Interviewer: How does a small helical binder grip a surface that mixes greasy patches with charges and exposed backbone? The target is methylated-DNA--protein-cysteine methyltransferase.

Target sequence: MYTGIFKSPIGLLKIEADNNAILSIRFSNTDIPEEVQHSNHPIIVEAITQMAEYFTGNRISFSLPLDINGTAFQKKVWQQVSTIKFGKTRTYSDIAYETGSEKAVRAVGNANSKNKFLIIIPCHRVVGSRGQLTGYSDGLWRKEWLLNHEKKLAAQTKPNHLSDRAGVIY

Starting binder: QDLKEYSEEMIELFKQLIKFSGKKRVQKAFKNFMERYKENKSFAPKEVLEEIKKIYEKYLKKQ

Co-folded model of the target and the binder:
Amino acid sequence: MYTGIFKSPIGLLKIEADNNAILSIRFSNTDIPEEVQHSNHPIIVEAITQMAEYFTGNRISFSLPLDINGTAFQKKVWQQVSTIKFGKTRTYSDIAYETGSEKAVRAVGNANSKNKFLIIIPCHRVVGSRGQLTGYSDGLWRKEWLLNHEKKLAAQTKPNHLSDRAGVIY
Amino acid sequence: QDLKEYSEEMIELFKQLIKFSGKKRVQKAFKNFMERYKENKSFAPKEVLEEIKKIYEKYLKKQ
Repeated sequence: MYTGIFKSPIGLLKIEADNNAILSIRFSNTDIPEEVQHSNHPIIVEAITQMAEYFTGNRISFSLPLDINGTAFQKKVWQQVSTIKFGKTRTYSDIAYETGSEKAVRAVGNANSKNKFLIIIPCHRVVGSRGQLTGYSDGLWRKEWLLNHEKKLAAQTKPNHLSDRAGVIY
Repeated sequence: QDLKEYSEEMIELFKQLIKFSGKKRVQKAFKNFMERYKENKSFAPKEVLEEIKKIYEKYLKKQ
């Protein structure tokens, strides 16, 4: 297993990967001052690069191999969540409907809380029906930050600019 | 104070980009950041822009 740390404006992101895929990206819960040695494995290096591009405003979508594990319902939720474009949002009800069960709003929220690939699977883009930020397992302030970041960049992107392949903004 | 924290965060982001990324991706990110500032001066504080320029100039001298 390979590990990398990315220092983001909203906290330390710990990236774990094997030889083939990213296993998790999540905020570090420890306040350990001890420096984690960064792997130079290509998957870790590419993940850190794409995170740096996202936070500097140079990336609107990710192209990284993920080892996604979960129930069939969780995978359906995460698949639908992954279709939400940068700077856009959908409601929990929208996602529930698309997974085949409009009554599953609470279960959609639970599936989002189990997302192991923060930011890349953009559960922060799922909001309440009135736009309310009802949950984010790593803190609502991080969800708000990510949404504001994306809104600011989307508003400042020239209409005639086309995204480069892999979602990079010119 | 908030400006200083924003500057430090943005500087750290570009340092990580430089550390882990190839030259073309670094150049593209810097160019895009500068272009957004030219189009909208409120995109980033001027202090941040100047510090990012210094970091990029040092990077180019090492290439």

Designer: It has to cover the greasy parts while giving polar groups partners. Here its first two helices face the target. All structures and changes in binding come from a computer model's predictions, not from measurement.

Interviewer: Take F14R+N32T+E39Q. Binder F14 rests on target T56, N32 hydrogen-bonds to target N58 and the G57 and I169 backbone, and E39 pairs with target K158.

Designer: It scores far below the start, with no reliable placement. Lost packing, hydrogen bonds or charge pairing could each contribute.

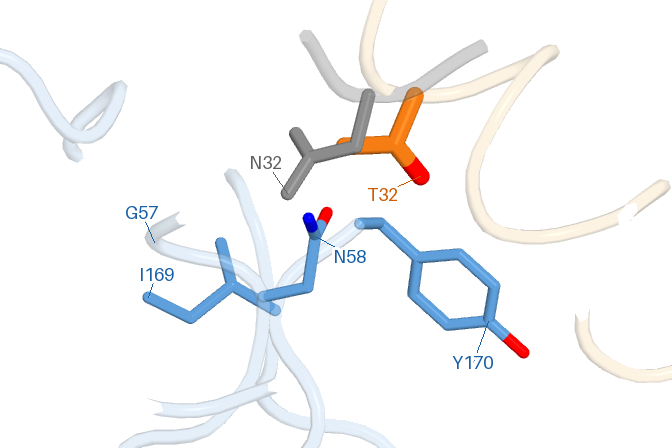
N32T, overlaid on the earlier pose near target G57, N58, I169 and Y170, with the old side chain gray, the new orange and the target blue. Dashes in these pictures mark polar contacts in a single prediction; some don't hold up in repeat predictions, and the text doesn't count them.

Interviewer: And Y6K+S21A+F33L? Y6 grazes target K152, S21 hydrogen-bonds to target T49, and F33 has no lasting partner.

Designer: This scores above the start and becomes the best design so far. K6 and L33 make no steady contact, A21 only brushes T49, and binder F14 leaves target T56. The contacts don't explain the gain.

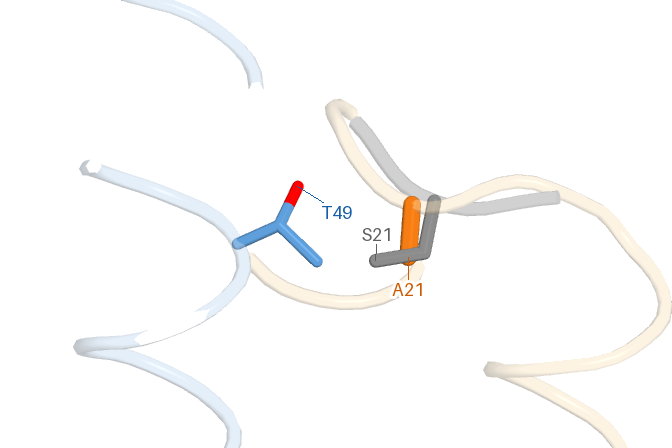
S21A beside target T49.

Interviewer: Building on that, E9D+A44L? E9 lies against target P9, and A44 has no steady contact.

Designer: It scores level with the best design so far, so neither swap is kept. The shorter acid still reaches P9, and L44 finds no partner.

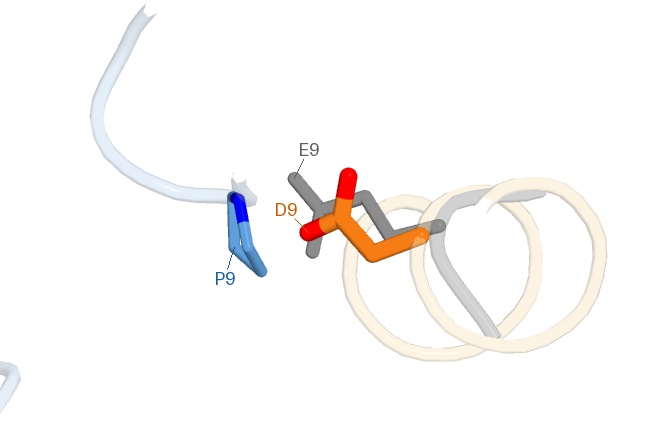
E9D beside target P9.

Interviewer: What about F20Y+E35K+K58E? F20 meets target H38 and I48, and its backbone bonds to T49. E35 skims target H161, while K58 has no partner.

Designer: Essentially no change. Y20 hydrogen-bonds to H38 and packs against target V45 and I48, so a hydroxyl seems tolerated. The reversed charges hardly engage the target.

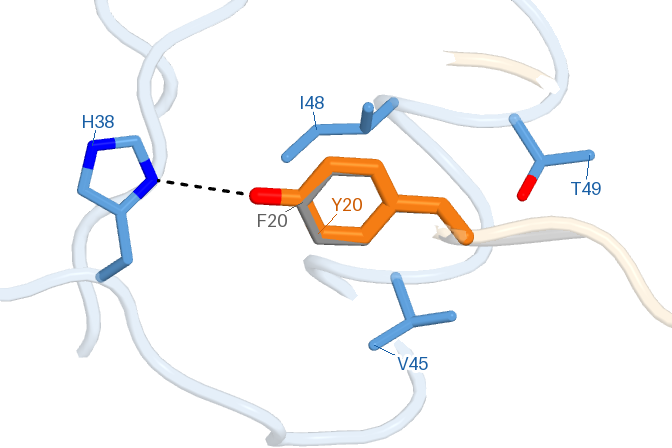
F20Y among target H38, V45, I48 and T49.

Interviewer: And F20Y+K41P, where K41 is a loop residue without steady contact?

Designer: Another tie. Y20 covers target V45 and I48 without the H38 bond, and P41 stays unengaged.

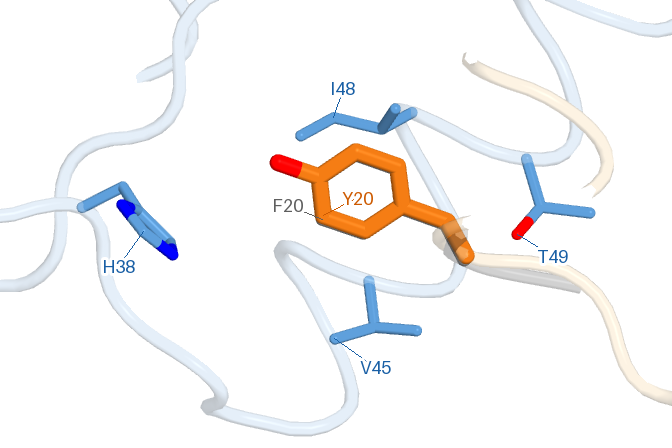
F20Y with target H38, V45, I48 and T49.

Interviewer: Next, E9R+L13I+L17Q. E9 touches target P9, L13 sits among target F6, P9, F55 and T56, and L17 covers target A52.

Designer: That falls far below the best design so far, and its position is uncertain. Polar glutamine may suit a greasy patch poorly, though the other swaps could share the blame.

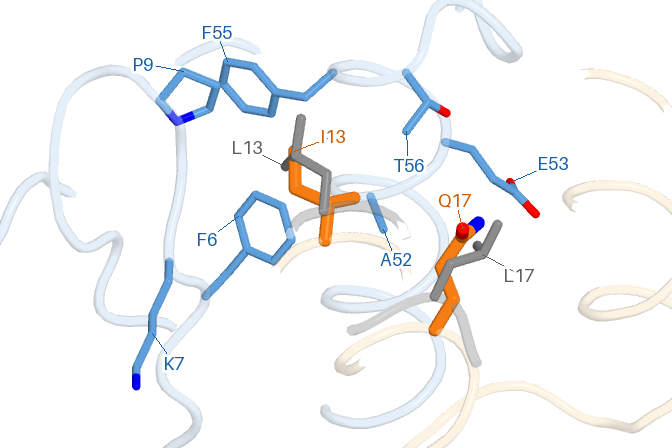
L13I and L17Q near target F6, K7, P9, A52, E53, F55 and T56.

Interviewer: How about L13F+E39D? L13 occupies that same patch, and E39 leans on target K158.

Designer: It scores far below. F13 loses target F6, D39 merely grazes target H161, and binder E12 and F20 lose their links to target K7 and T49. The bulky ring may displace the helix, but it isn't tested alone.

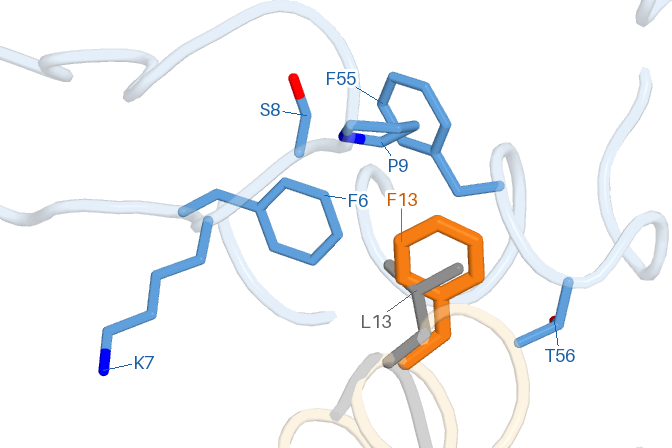
L13F near target F6, K7, S8, P9, F55 and T56.

Interviewer: Then Q16H+E39L? Q16 packs against target F6 and K7 and hydrogen-bonds to the K7 backbone. E39 touches target K158.

Designer: Far below the best design so far. L39 still touches K158, though without a charge, and H16 keeps only F6. Histidine probably can't reproduce glutamine's backbone bond.

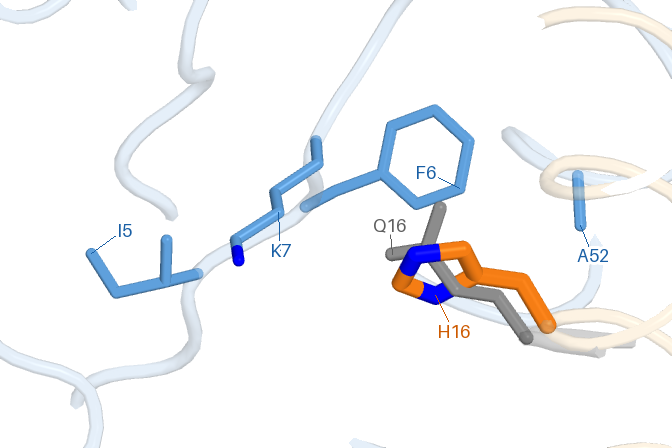
Q16H near target I5, F6, K7 and A52.

Interviewer: Consider E9D+F20Y+K54R. E9 and F20 meet target P9, H38 and I48, while K54 has no partner.

Designer: The score holds about even. D9 retains P9, Y20 bonds to H38 with no evident benefit, and R54 stays out of contact.

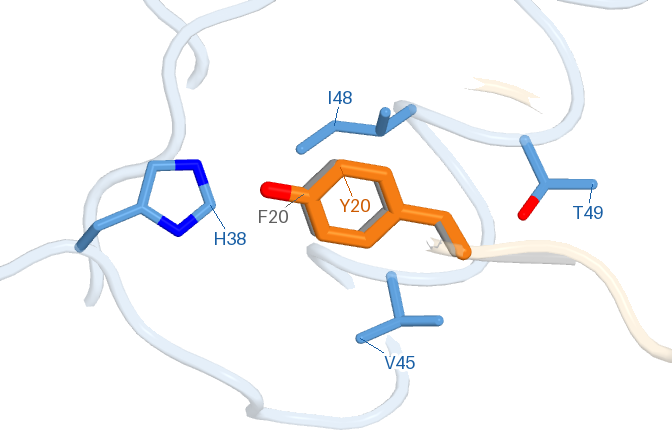
F20Y beside target H38, V45, I48 and T49.

Interviewer: What of L13I+N32D+R36F? L13 sits in its greasy patch, N32 bonds to target N58, and R36 to the target's G57 backbone.

Designer: The design lands far below, and the binder shifts. I13 and D32 keep their partners, but F36 moves onto target L153 and Q156. Phenylalanine's side chain cannot donate arginine's hydrogen bond, which may matter.

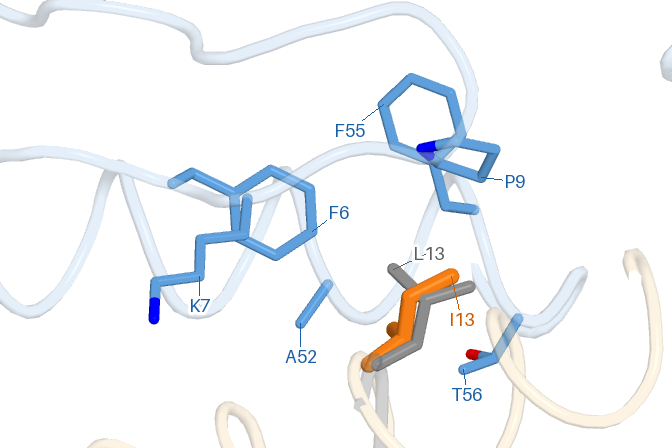
L13I among target F6, K7, P9, A52, F55 and T56.

Interviewer: And Q16E+R25W+E39R? Q16 bonds to target K7, R25 forms salt bridges with target E46 and E53, and E39 touches target K158.

Designer: It scores far below, with no dependable pose. Glutamate lacks glutamine's donor, tryptophan lacks arginine's charge, and R39 may repel K158. Any could be responsible.

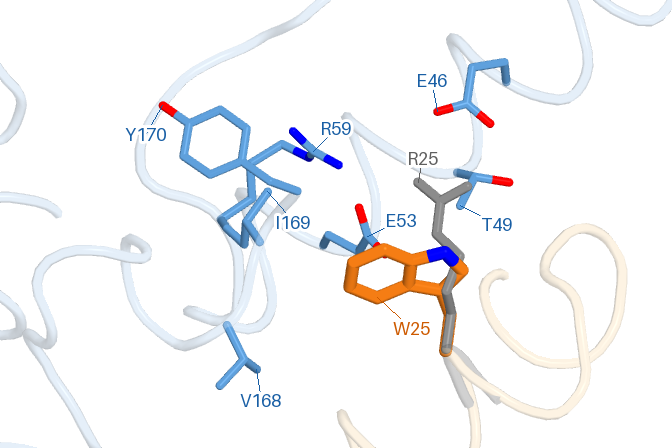
R25W, overlaid on the earlier pose near target E46, T49, E53, R59, V168, I169 and Y170.

Interviewer: What happens with K6A+R25D+N32E? K6 has no partner, R25 bridges those target glutamates, and N32 bonds to target N58.

Designer: The model can't place it convincingly, and it scores far below. An acid facing acids plausibly repels, although the other swaps cloud that reading.

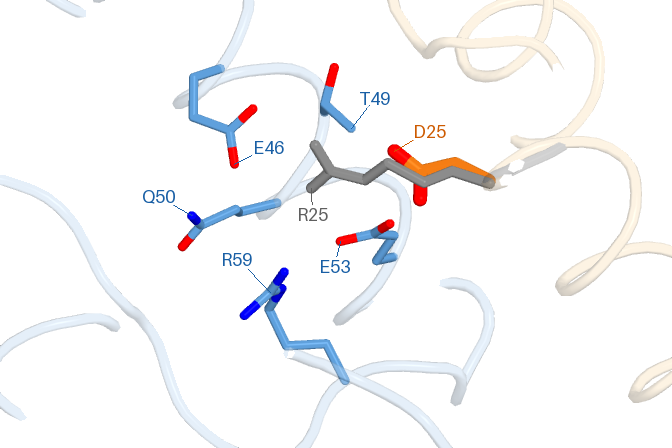
R25D, overlaid on the earlier pose near target E46, T49, Q50, E53 and R59.

Interviewer: Now Q16L+A29Q+F43Y. Q16 holds the target's K7 backbone, while A29 and F43 just brush target N58 and Q156.

Designer: Far below again. Q29 bonds to N58 and Y43 to the target's T56 backbone, but L16 loses K7 and binder N32 loses N58. The new bonds apparently don't repay the losses.

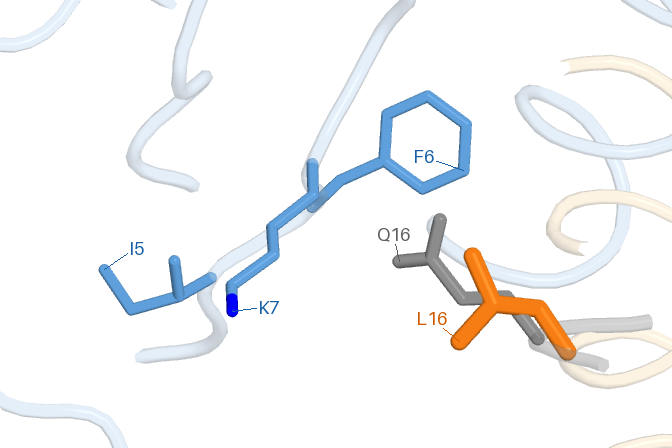
Q16L near target I5, F6 and K7.

Interviewer: And F14Y+F30Y? Neither ring has a steady target contact at this point.

Designer: This scores above the best design so far and replaces it. Y14 packs against target T56, while Y30 has no partner. Regaining T56 may help, but the swaps aren't separated.

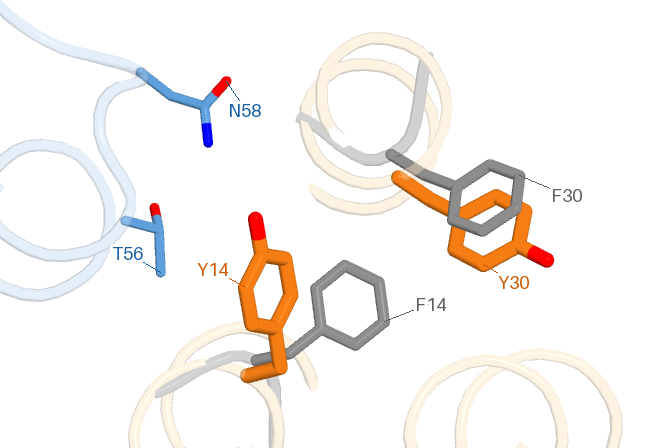
F14Y and F30Y with target T56 and N58.

Interviewer: From there, E9D+R25M? E9 touches target P9, and R25 pairs with target E46 and E53.

Designer: It drops far below. D9 keeps P9, while M25 touches E53 but cannot form salt bridges. Since E9D appears in several ties, the lost charge is the likely cause.

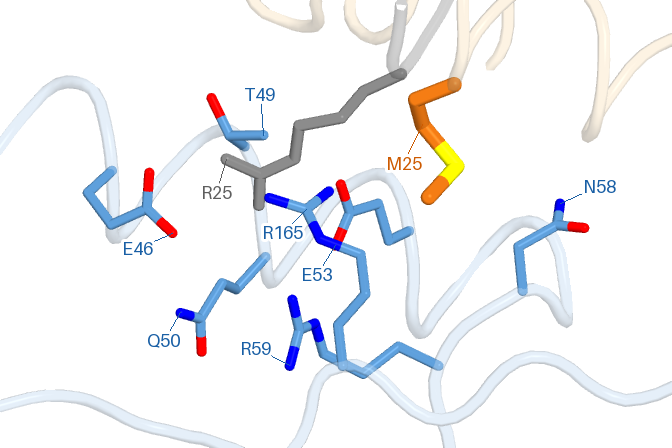
R25M near target E46, T49, Q50, E53, N58, R59 and R165.

Interviewer: What about E9D+K23L+K41P? Only E9 has a steady partner, target P9.

Designer: It scores about the same. D9 preserves that contact, and L23 and P41 add none.

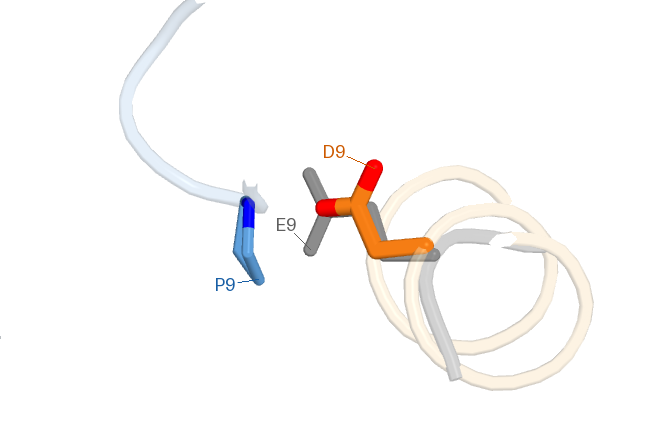
E9D against target P9.

Interviewer: And E9D+F20Y, at the positions facing target P9, H38 and I48?

Designer: It matches the best design so far without displacing it. D9 keeps P9 and Y20 bonds to H38, perhaps just replacing a bond to water.

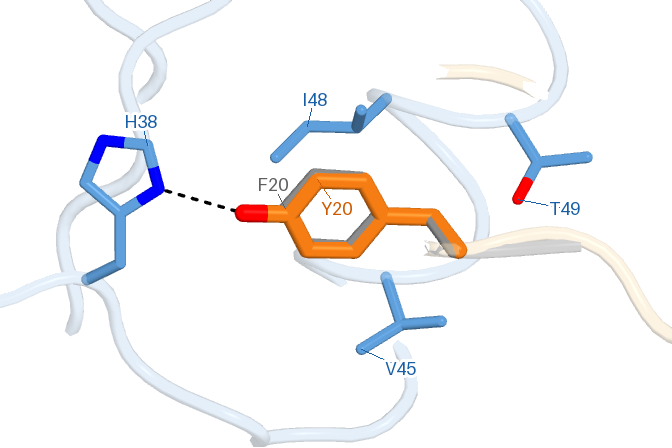
F20Y facing target H38, V45, I48 and T49.

Interviewer: Which design comes out best overall?

Designer: The one carrying Y6K+F14Y+S21A+F30Y+F33L. It scores above the start, and the model is confident of its interface.

Final sequence: QDLKEKSEEMIELYKQLIKFAGKKRVQKAYKNLMERYKENKSFAPKEVLEEIKKIYEKYLKKQ

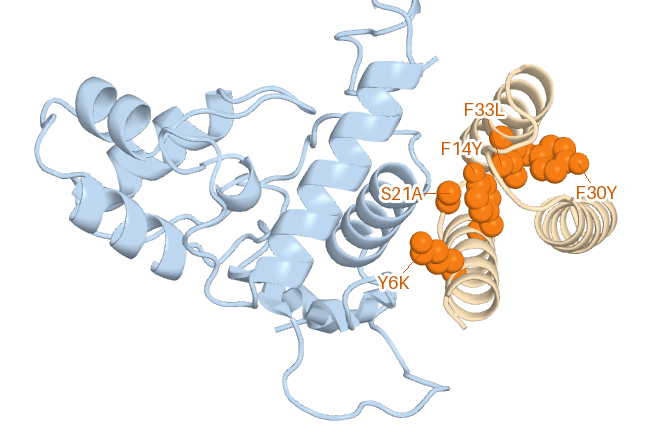
The final complex, with the target pale blue, the binder pale orange and the changed side chains as orange spheres.

Interviewer: So what does this target want?

Designer: On the binder's first helix, the predictions favor leucines at 13 and 17 over target F6, F55 and A52, and glutamine at 16 for the target's K7 backbone. They favor tyrosine at 14 against target T56, alongside Y30. Either phenylalanine or tyrosine serves at 20, and either acid at 9.

On the second helix, they favor arginine at 25 for target E46 and E53, asparagine at 32 for target N58, and arginine at 36 for the target's T56 and G57 backbone.

Avoid removing the charge at binder position 25, the clearest warning. Designs changing binder L13, Q16, N32 or E39 also consistently score far below, though always with other swaps. Extra hydrogen bonds don't reliably improve predicted binding, especially when established ones are lost.